# Shaping a nanobody against RimI

The target is ribosomal protein S18 acetylase RimI from Desulfoluna: MTTHRPIAETDWPRILDIQRECYAQHFRESLEALKSRWAFSPDTCLVAEGPSGIIGYALSHPWRQGHAPALGIPLDEGISPDLLYIHDVAVSKGARGSGAASLLVRALTACAVANGLNRMALTSVQKSAPFWTRHGFTPAAVDDALESYGDDAVYMVSPLPV

The starting nanobody, numbered sequentially along its chain: QVQLVESGGGLVQPGGSLRLSCAASGFTFDIYYMGWYRQAPGKQRELVARFSRYGITRYADSVKGRFTISGDNAKNTVYLQMNSLKPEDTAVYYCNAIEESEGDPLTVYQYWGQGTQVTVSS

This is the structural model for those sequences.
């Protein structure tokens, strides 16, 4: 059975392994960069855990629509949030098809609603836009340059029930 | 049928204490969050305190150090201990619960209690 729980300090070696499995080298971020997302919003950053241990992770934080944080750079403060920004949802290759990604997105939805946020947003990479479209995300306008995300990046938003 | 049953509201003098409780029943799935919001006349409903099933809490800045939220996840119950009450804490306090569904990952269910009046006056 796969469950979710908050990220703990001891999870980070496995989280980095899963990042390596899921992302091409130029999308991979340092431990410091990823932990800055967790430090910014610890209660919206989760792992998916199966019988053999951690099989997926999610990093998210409150943010403002139309803004995509630069990849690899620590977050700064002072933004008035209106959505939950999904930085990363990744599932180990051996656990694909297990429902872990669905479970993580469901937990993030609950996090967003609990924080009074009525949307989620993300920047799709590695041709993942069709996956997110099937899950209710649609392309939306973005004010920030997406240069750190590469040529195929698409900023996407999904409304949530209030 | 989902029900949130609130108790513990009332009239209290400044500096006094109250303990609110909320029990939830009738859910099909697990409750992920429970918490308390409040609404004073002419104001928007605001978060007071929230408790996740993992024990993570969050408080409004205006109540930190005075209010304590706690929960019994096995009983789907959340409590709000309110100490050092001030007239500005006067409001209707609403229990809130967020239930995960097993279906579409973008679907959760949110429920509200009927509210309980807390009045702080001399």
């Amino acid at each position: 059975m796969t469950t979710h729980r908050p990220i703990a300090e001891t999870d980070w070696p496995r989280i980095l392994d899963i990042q390596r499995e899921c992302y091409a080298q130029h999308f991979r971020e340092s431990l410091e960069a990823l932990k800055s997302r967790w430090a910014f919003s610890p209660d919206t950053c989760l792992v998916a855990e199966g019988p053999s241990g951690i099989i997926g992770y999610a990093l998210s934080h409150p943010w403002r629509q139309g803004h995509a944080p630069a990849l690899g750079i620590p977050l700064d403060e002072g933004i008035s949030p209106d959505l939950l920004y999904i930085h990363d949802v990744a599932v180990s290759k051996g656990a694909r098809g297990s429902g872990a990604a669905s479970l993580l997105v469901r937990a993030l939805t609950a996090c967003a609603v609990a924080n009074g946020l009525n949307r989620m947003a993300l920047t799709s990479v590695q041709k993942s836009a069709p996956f997110w479209t099937r899950h209710g995300f649609t392309p939306a306008a973005v004010d920030d340059a997406l240069e750190s995300y590469g040529d195929d990046a698409v900023y996407m938003v999904s409304p949530l029930p209030v | 049928q989902v029900q949130l049953v609130e108790s513990g509201g009332g009239l209290v003098q400044p500096g006094g204490s109250l303990r609110l409780s909320c029990a939830a029943s009738g859910f099909t799935f697990d409750i992920y969050y429970m918490g308390w919001y409040r609404q004073a006349p002419g104001k928007q409903r605001e978060l007071v305190a929230r408790f996740s099933r993992y024990g993570i809490t969050r408080y409004a800045d205006s109540v930190k150090g005075r209010f304590t939220i706690s929960g019994d996840n096995a009983k789907n119950t959340v409590y709000l201990q309110m100490n050092s009450l001030k007239p500005e804490d006067t409001a209707v306090y609403y229990c809130n619960a967020i239930e995960e569904s097993e279906g579409d990952p973008l679907t959760v269910y949110q429920y509200w209690g009927q509210g309980t009046q807390v009045t702080v006056s001399s």

Every structure and every verdict on binding here comes from computation rather than measurement.

## 1. What does Y54W+I56F do in CDR2?

The binder's Y54 hydrogen-bonds to target H4 and lies against H4, R5 and P6, while I56 touches target P6 and D43.

The variant is predicted to boost binding greatly and becomes the template, the design that further swaps build on. W54 keeps the packing without the hydrogen bonds, and F56 also reaches target P42. Broad rings may suit these prolines, though neither swap is tested alone.

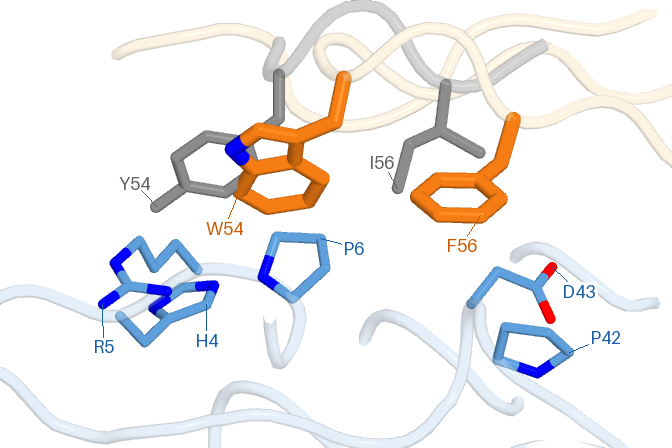
Y54W+I56F beside target H4, R5, P6, P42 and D43, with old side chains gray, new ones orange and target residues blue. Here and below, any dashes link polar atoms that lie close in one sampled model; the text follows the consensus of the predictions, so the two can differ.

## 2. How does Y32Q+E100L fare?

In the template, CDR1's Y32 rests on target H4, and CDR3's E100 has no lasting contact.

This is a better predicted binder, so both swaps carry forward. Q32 hydrogen-bonds to H4, and L100 settles against R106 and A107 on a target helix. Either new contact could explain the gain.

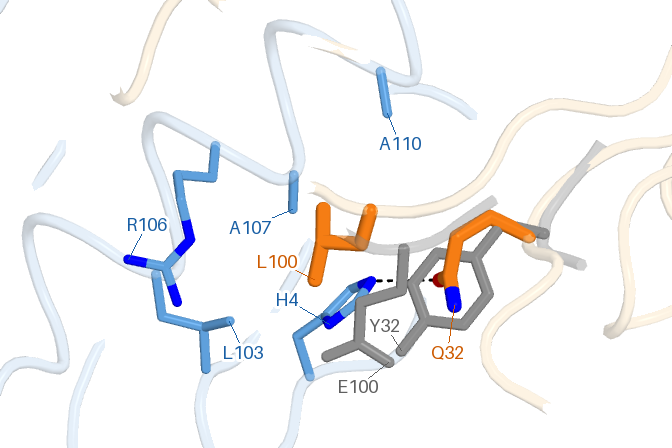
Y32Q+E100L with target H4, L103, R106, A107 and A110.

## 3. What happens with Y33S+W54Y?

CDR1's Y33 covers target A110, C111 and A114, and W54 covers target H4, R5 and P6.

The pair is predicted to diminish binding sharply, and the template stays. No reliable pose emerges, so new contacts cannot be read. Shrinking both side chains plausibly removes too much packing.

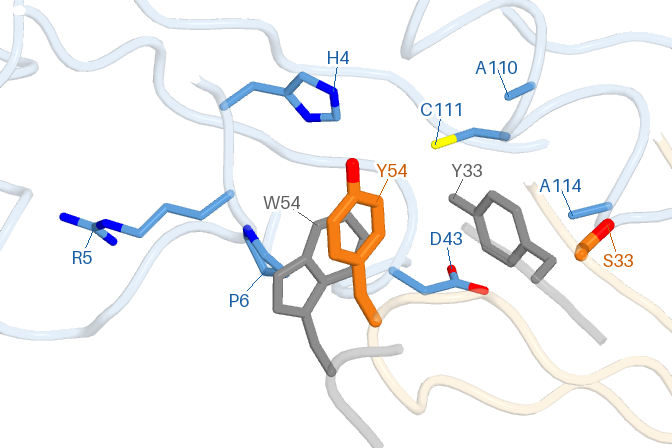
Y33S+W54Y near target H4, R5, P6, D43, A110, C111 and A114.

## 4. What about Y33F+W54G?

These swaps take the hydroxyl from Y33, on the target helix, and the whole side chain from W54, on target H4 to P6.

The result is a much poorer predicted binder. F33 still meets A110, C111 and A114, but G54 holds no stable contact. The missing tryptophan is the likelier cause, although the hydroxyl may matter too.

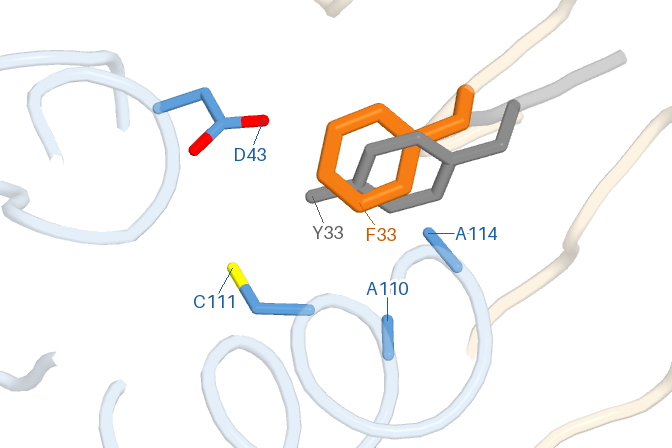
Y33F with target D43, A110, C111 and A114.

## 5. What follows from R50L+D104E?

CDR2's R50 forms a salt bridge with target D43 and hydrogen-bonds to target N115 and the A114 backbone. CDR3's D104 makes no regular contact.

The change is predicted to boost binding, and this variant becomes the template. L50 packs against A114 and N115, while E104 stays free. The binder's framework Y37 gains hydrogen bonds to the target backbone at A114 and G116. A compact leucine may let Y37 settle at the helix end, outweighing the lost salt bridge.

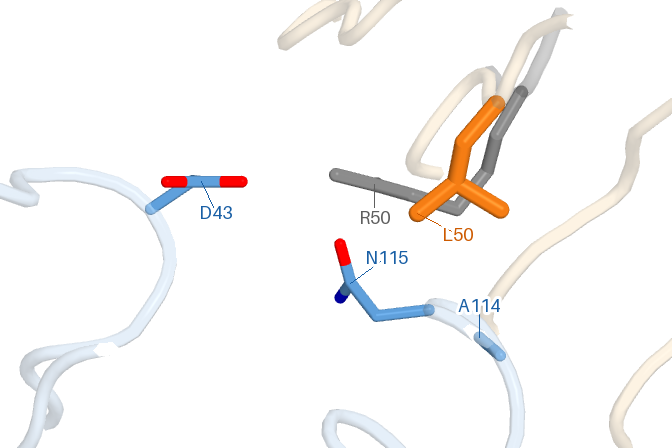
R50L beside target D43, A114 and N115.

## 6. Where does Y33L+R58E lead?

Y33 sits on target A110, C111 and A114. CDR2's R58 hydrogen-bonds to target S41 and forms a salt bridge with D43.

Predicted binding is greatly diminished, and the complex cannot be placed with confidence. Glutamate would face the like-charged D43, and leucine lacks tyrosine's flat face, so either swap could be responsible.

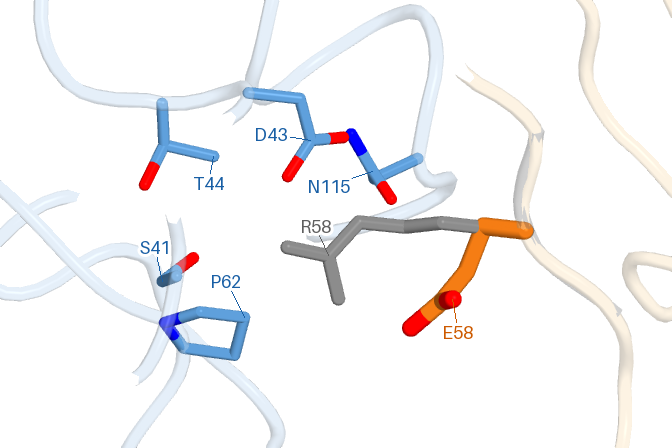
R58E, overlaid on the template's pose, near target S41, D43, T44, P62 and N115.

## 7. How does L50N+E102R compare?

L50 leans on target A114 and N115, while the binder's E102, in CDR3, has no settled contact.

This variant is a poorer predicted binder, so the template stands. N50 hydrogen-bonds to N115 and the A114 backbone, but Y37 loses its own bond to A114, and R102 finds no partner. Asparagine may compete with Y37 while offering less nonpolar surface.

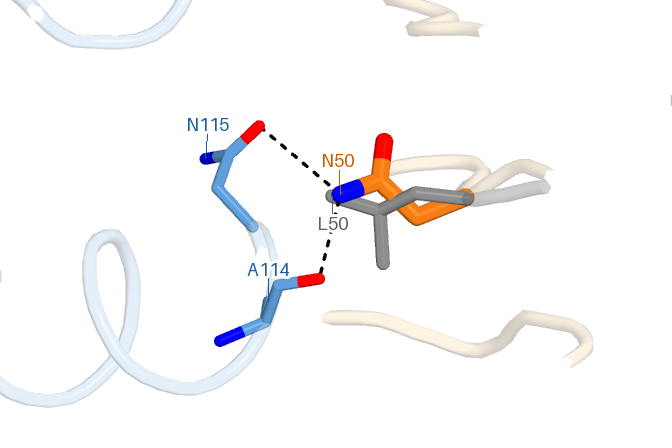
L50N with target A114 and N115.

## 8. What comes of Y33F+W54Y?

Y33 lies over target A110, C111 and A114, and W54 over target H4 to P6. Both positions remain aromatic.

The swaps are predicted to diminish binding substantially. F33 keeps the helix contacts. Y54 hydrogen-bonds to the H4 backbone but packs only on R5 and P6. That bond may not replace tryptophan's wider coverage, though Y33F could share the blame.

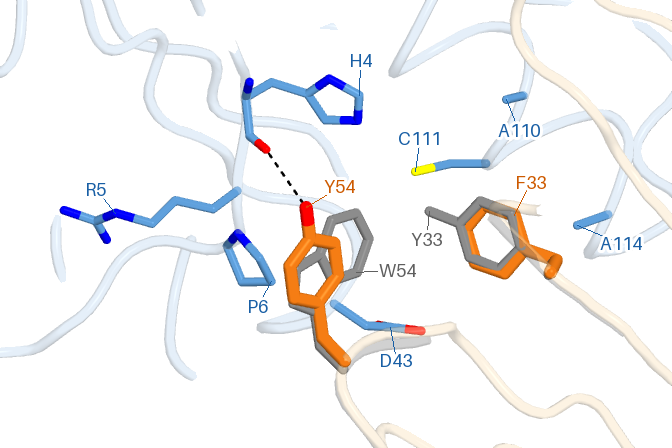
Y33F+W54Y among target H4, R5, P6, D43, A110, C111 and A114.

## 9. What is the effect of Q32R+L50F?

Q32 hydrogen-bonds to target H4, and L50 touches target A114 and N115.

Together the swaps give a far poorer predicted binder. R32 only grazes H4. F50 retains leucine's partners, but Y37 loses its hold on target A114 and G116, perhaps crowded out by the ring.

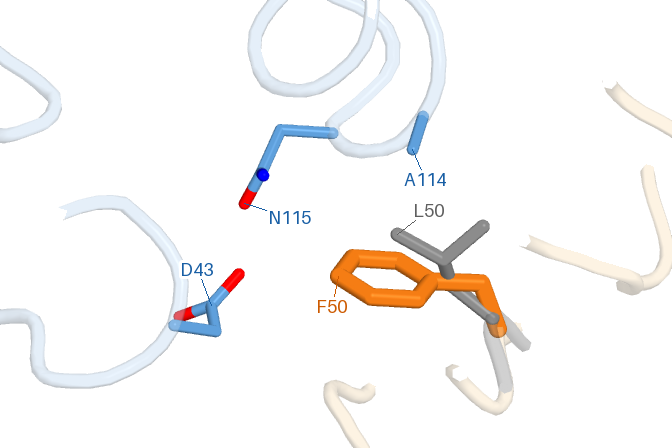
L50F near target D43, A114 and N115.

## 10. How does L50F+F56Y turn out?

L50 contacts target A114 and N115, and F56 lies along target P6, P42 and D43.

The combination is predicted to diminish binding. Both new rings keep those neighbors, yet Y37 again loses its bonds to A114 and G116. The repeat points toward phenylalanine being too bulky at position 50.

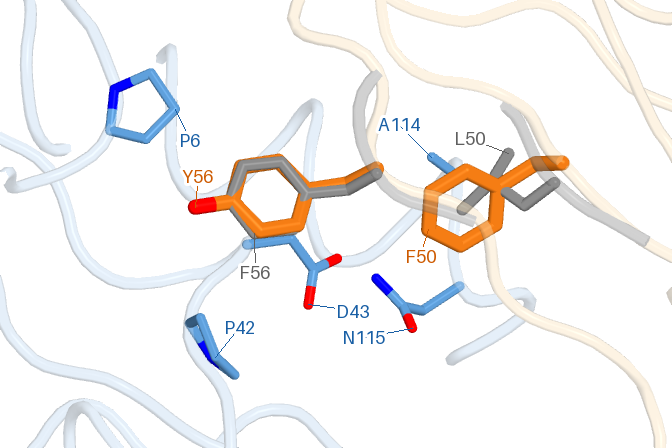
L50F+F56Y with target P6, P42, D43, A114 and N115.

## 11. What does E102W+V108K do in CDR3?

The binder's E102 has no persistent partner, while V108 nestles against target T109 and A110.

This is a markedly poorer predicted binder. The pose moves, neither W102 nor K108 engages the target steadily, and Y37 lets go of A114 and G116. A long, charged lysine probably fits badly where valine sat against the helix.

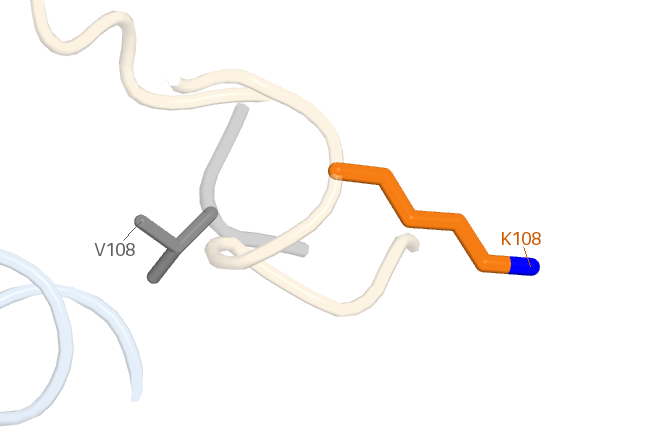
V108K, with the template overlaid on the new pose and no target residue near enough to draw.

## 12. What happens with R58Q+L100Y?

R58 bonds to target S41 and D43, and L100 packs against target R106 and A107.

The variant is predicted to diminish binding heavily and yields no trustworthy pose. Glutamine cannot form the salt bridge, and tyrosine may be too large for leucine's place. Their effects cannot be separated.

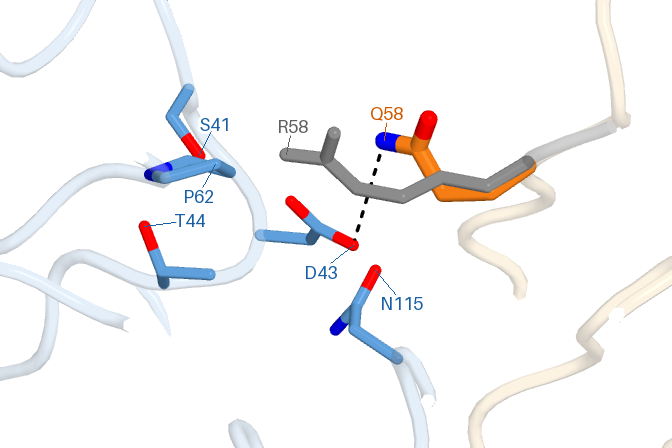
R58Q near target S41, D43, T44, P62 and N115.

## 13. What about I98V+Q110D?

In CDR3, I98 touches target A110 and A114, and the binder's Q110 touches target V113.

These modest swaps make a much poorer predicted binder, with no dependable pose. Both shorten a side chain, and aspartate brings charge to a nonpolar patch, which may loosen the fit along the helix.

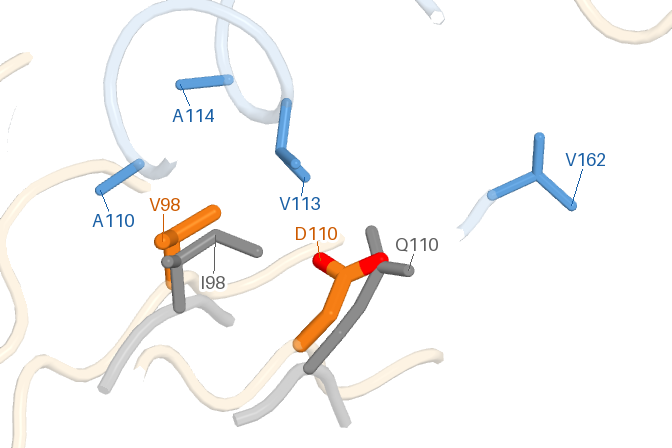
I98V+Q110D with target A110, V113, A114 and V162.

## 14. How does F56Y+E102G fare?

F56 rests on target P6, P42 and D43, while the binder's E102 has no steady contact.

Predicted binding is essentially unchanged, and the template is kept. Y56 meets the same residues, and G102 remains unengaged. The added hydroxyl seems tolerated, which further implicates L50F in variant 10.

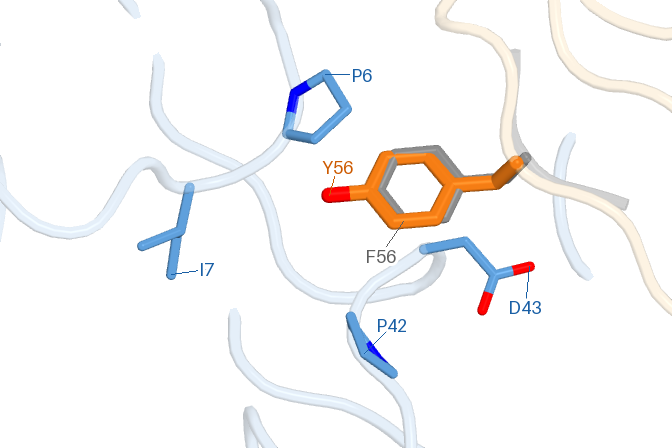
F56Y beside target P6, I7, P42 and D43.

## 15. What follows from L50R+W54Y?

L50 packs on target A114 and N115, and W54 on target H4 to P6. Both swaps restore starting residues.

The reversal is predicted to diminish binding greatly. R50 regains its salt bridge to D43, and Y54 hydrogen-bonds to the H4 backbone. However, Q32 loses its bond to H4, and Y37 its bonds to A114 and G116. The restored polar contacts apparently do not make up for the disturbed fit.

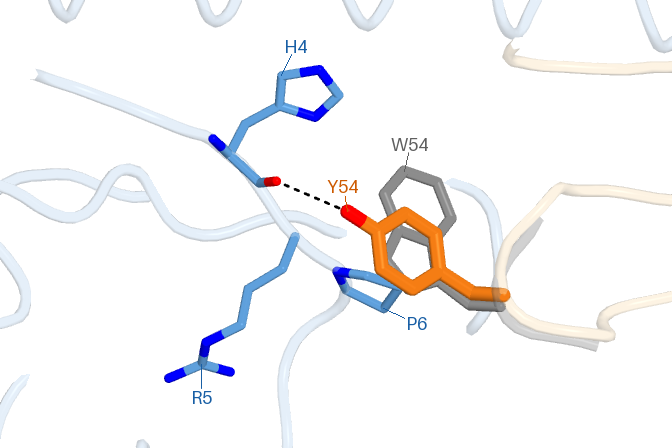
W54Y with target H4, R5 and P6.

## What this target wants from a binder

The best design is variant 5, carrying Y32Q+R50L+Y54W+I56F+E100L+D104E. It is a far better predicted binder than the start, with a confidently modelled interface.

Its sequence: QVQLVESGGGLVQPGGSLRLSCAASGFTFDIQYMGWYRQAPGKQRELVALFSRWGFTRYADSVKGRFTISGDNAKNTVYLQMNSLKPEDTAVYYCNAIELSEGEPLTVYQYWGQGTQVTVSS

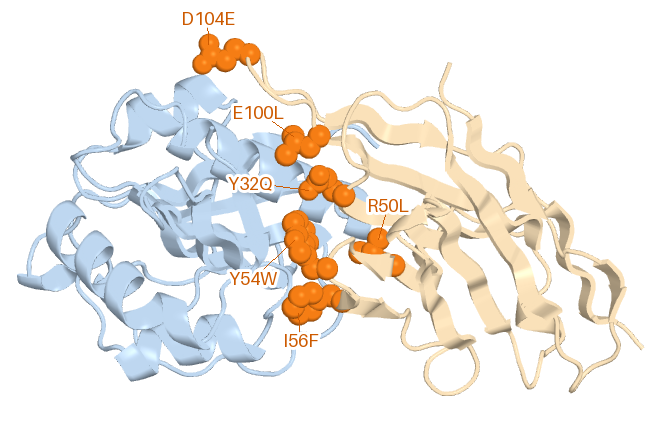
The whole final complex, with the target pale blue, the binder pale orange and side chains that differ from the start as orange spheres.

Because the swaps come in pairs, preferences at single positions are inferences. The predictions favor broad aromatic cover over the target's H4 to P6 stretch and P42, with tryptophan at binder position 54 and phenylalanine or tyrosine at 56. Beside these, binder Q32 hydrogen-bonds to target H4, and binder R58 supplies a positive charge for target D43.

Along the target helix from R106 to N115, the predictions favor close, largely nonpolar packing from binder Y33, I98, L100 and V108, with Q110 resting on target V113. Leucine at binder position 50 appears to leave framework Y37 room to bond to the backbone at the helix end.

They argue against shrinking binder residues 33, 54 or 98, removing the positive charge at 58, adding charge at 108 or 110, and placing a bulky or polar side chain at 50. An extra hydrogen bond or salt bridge seems a poor trade when it costs packing or displaces Y37.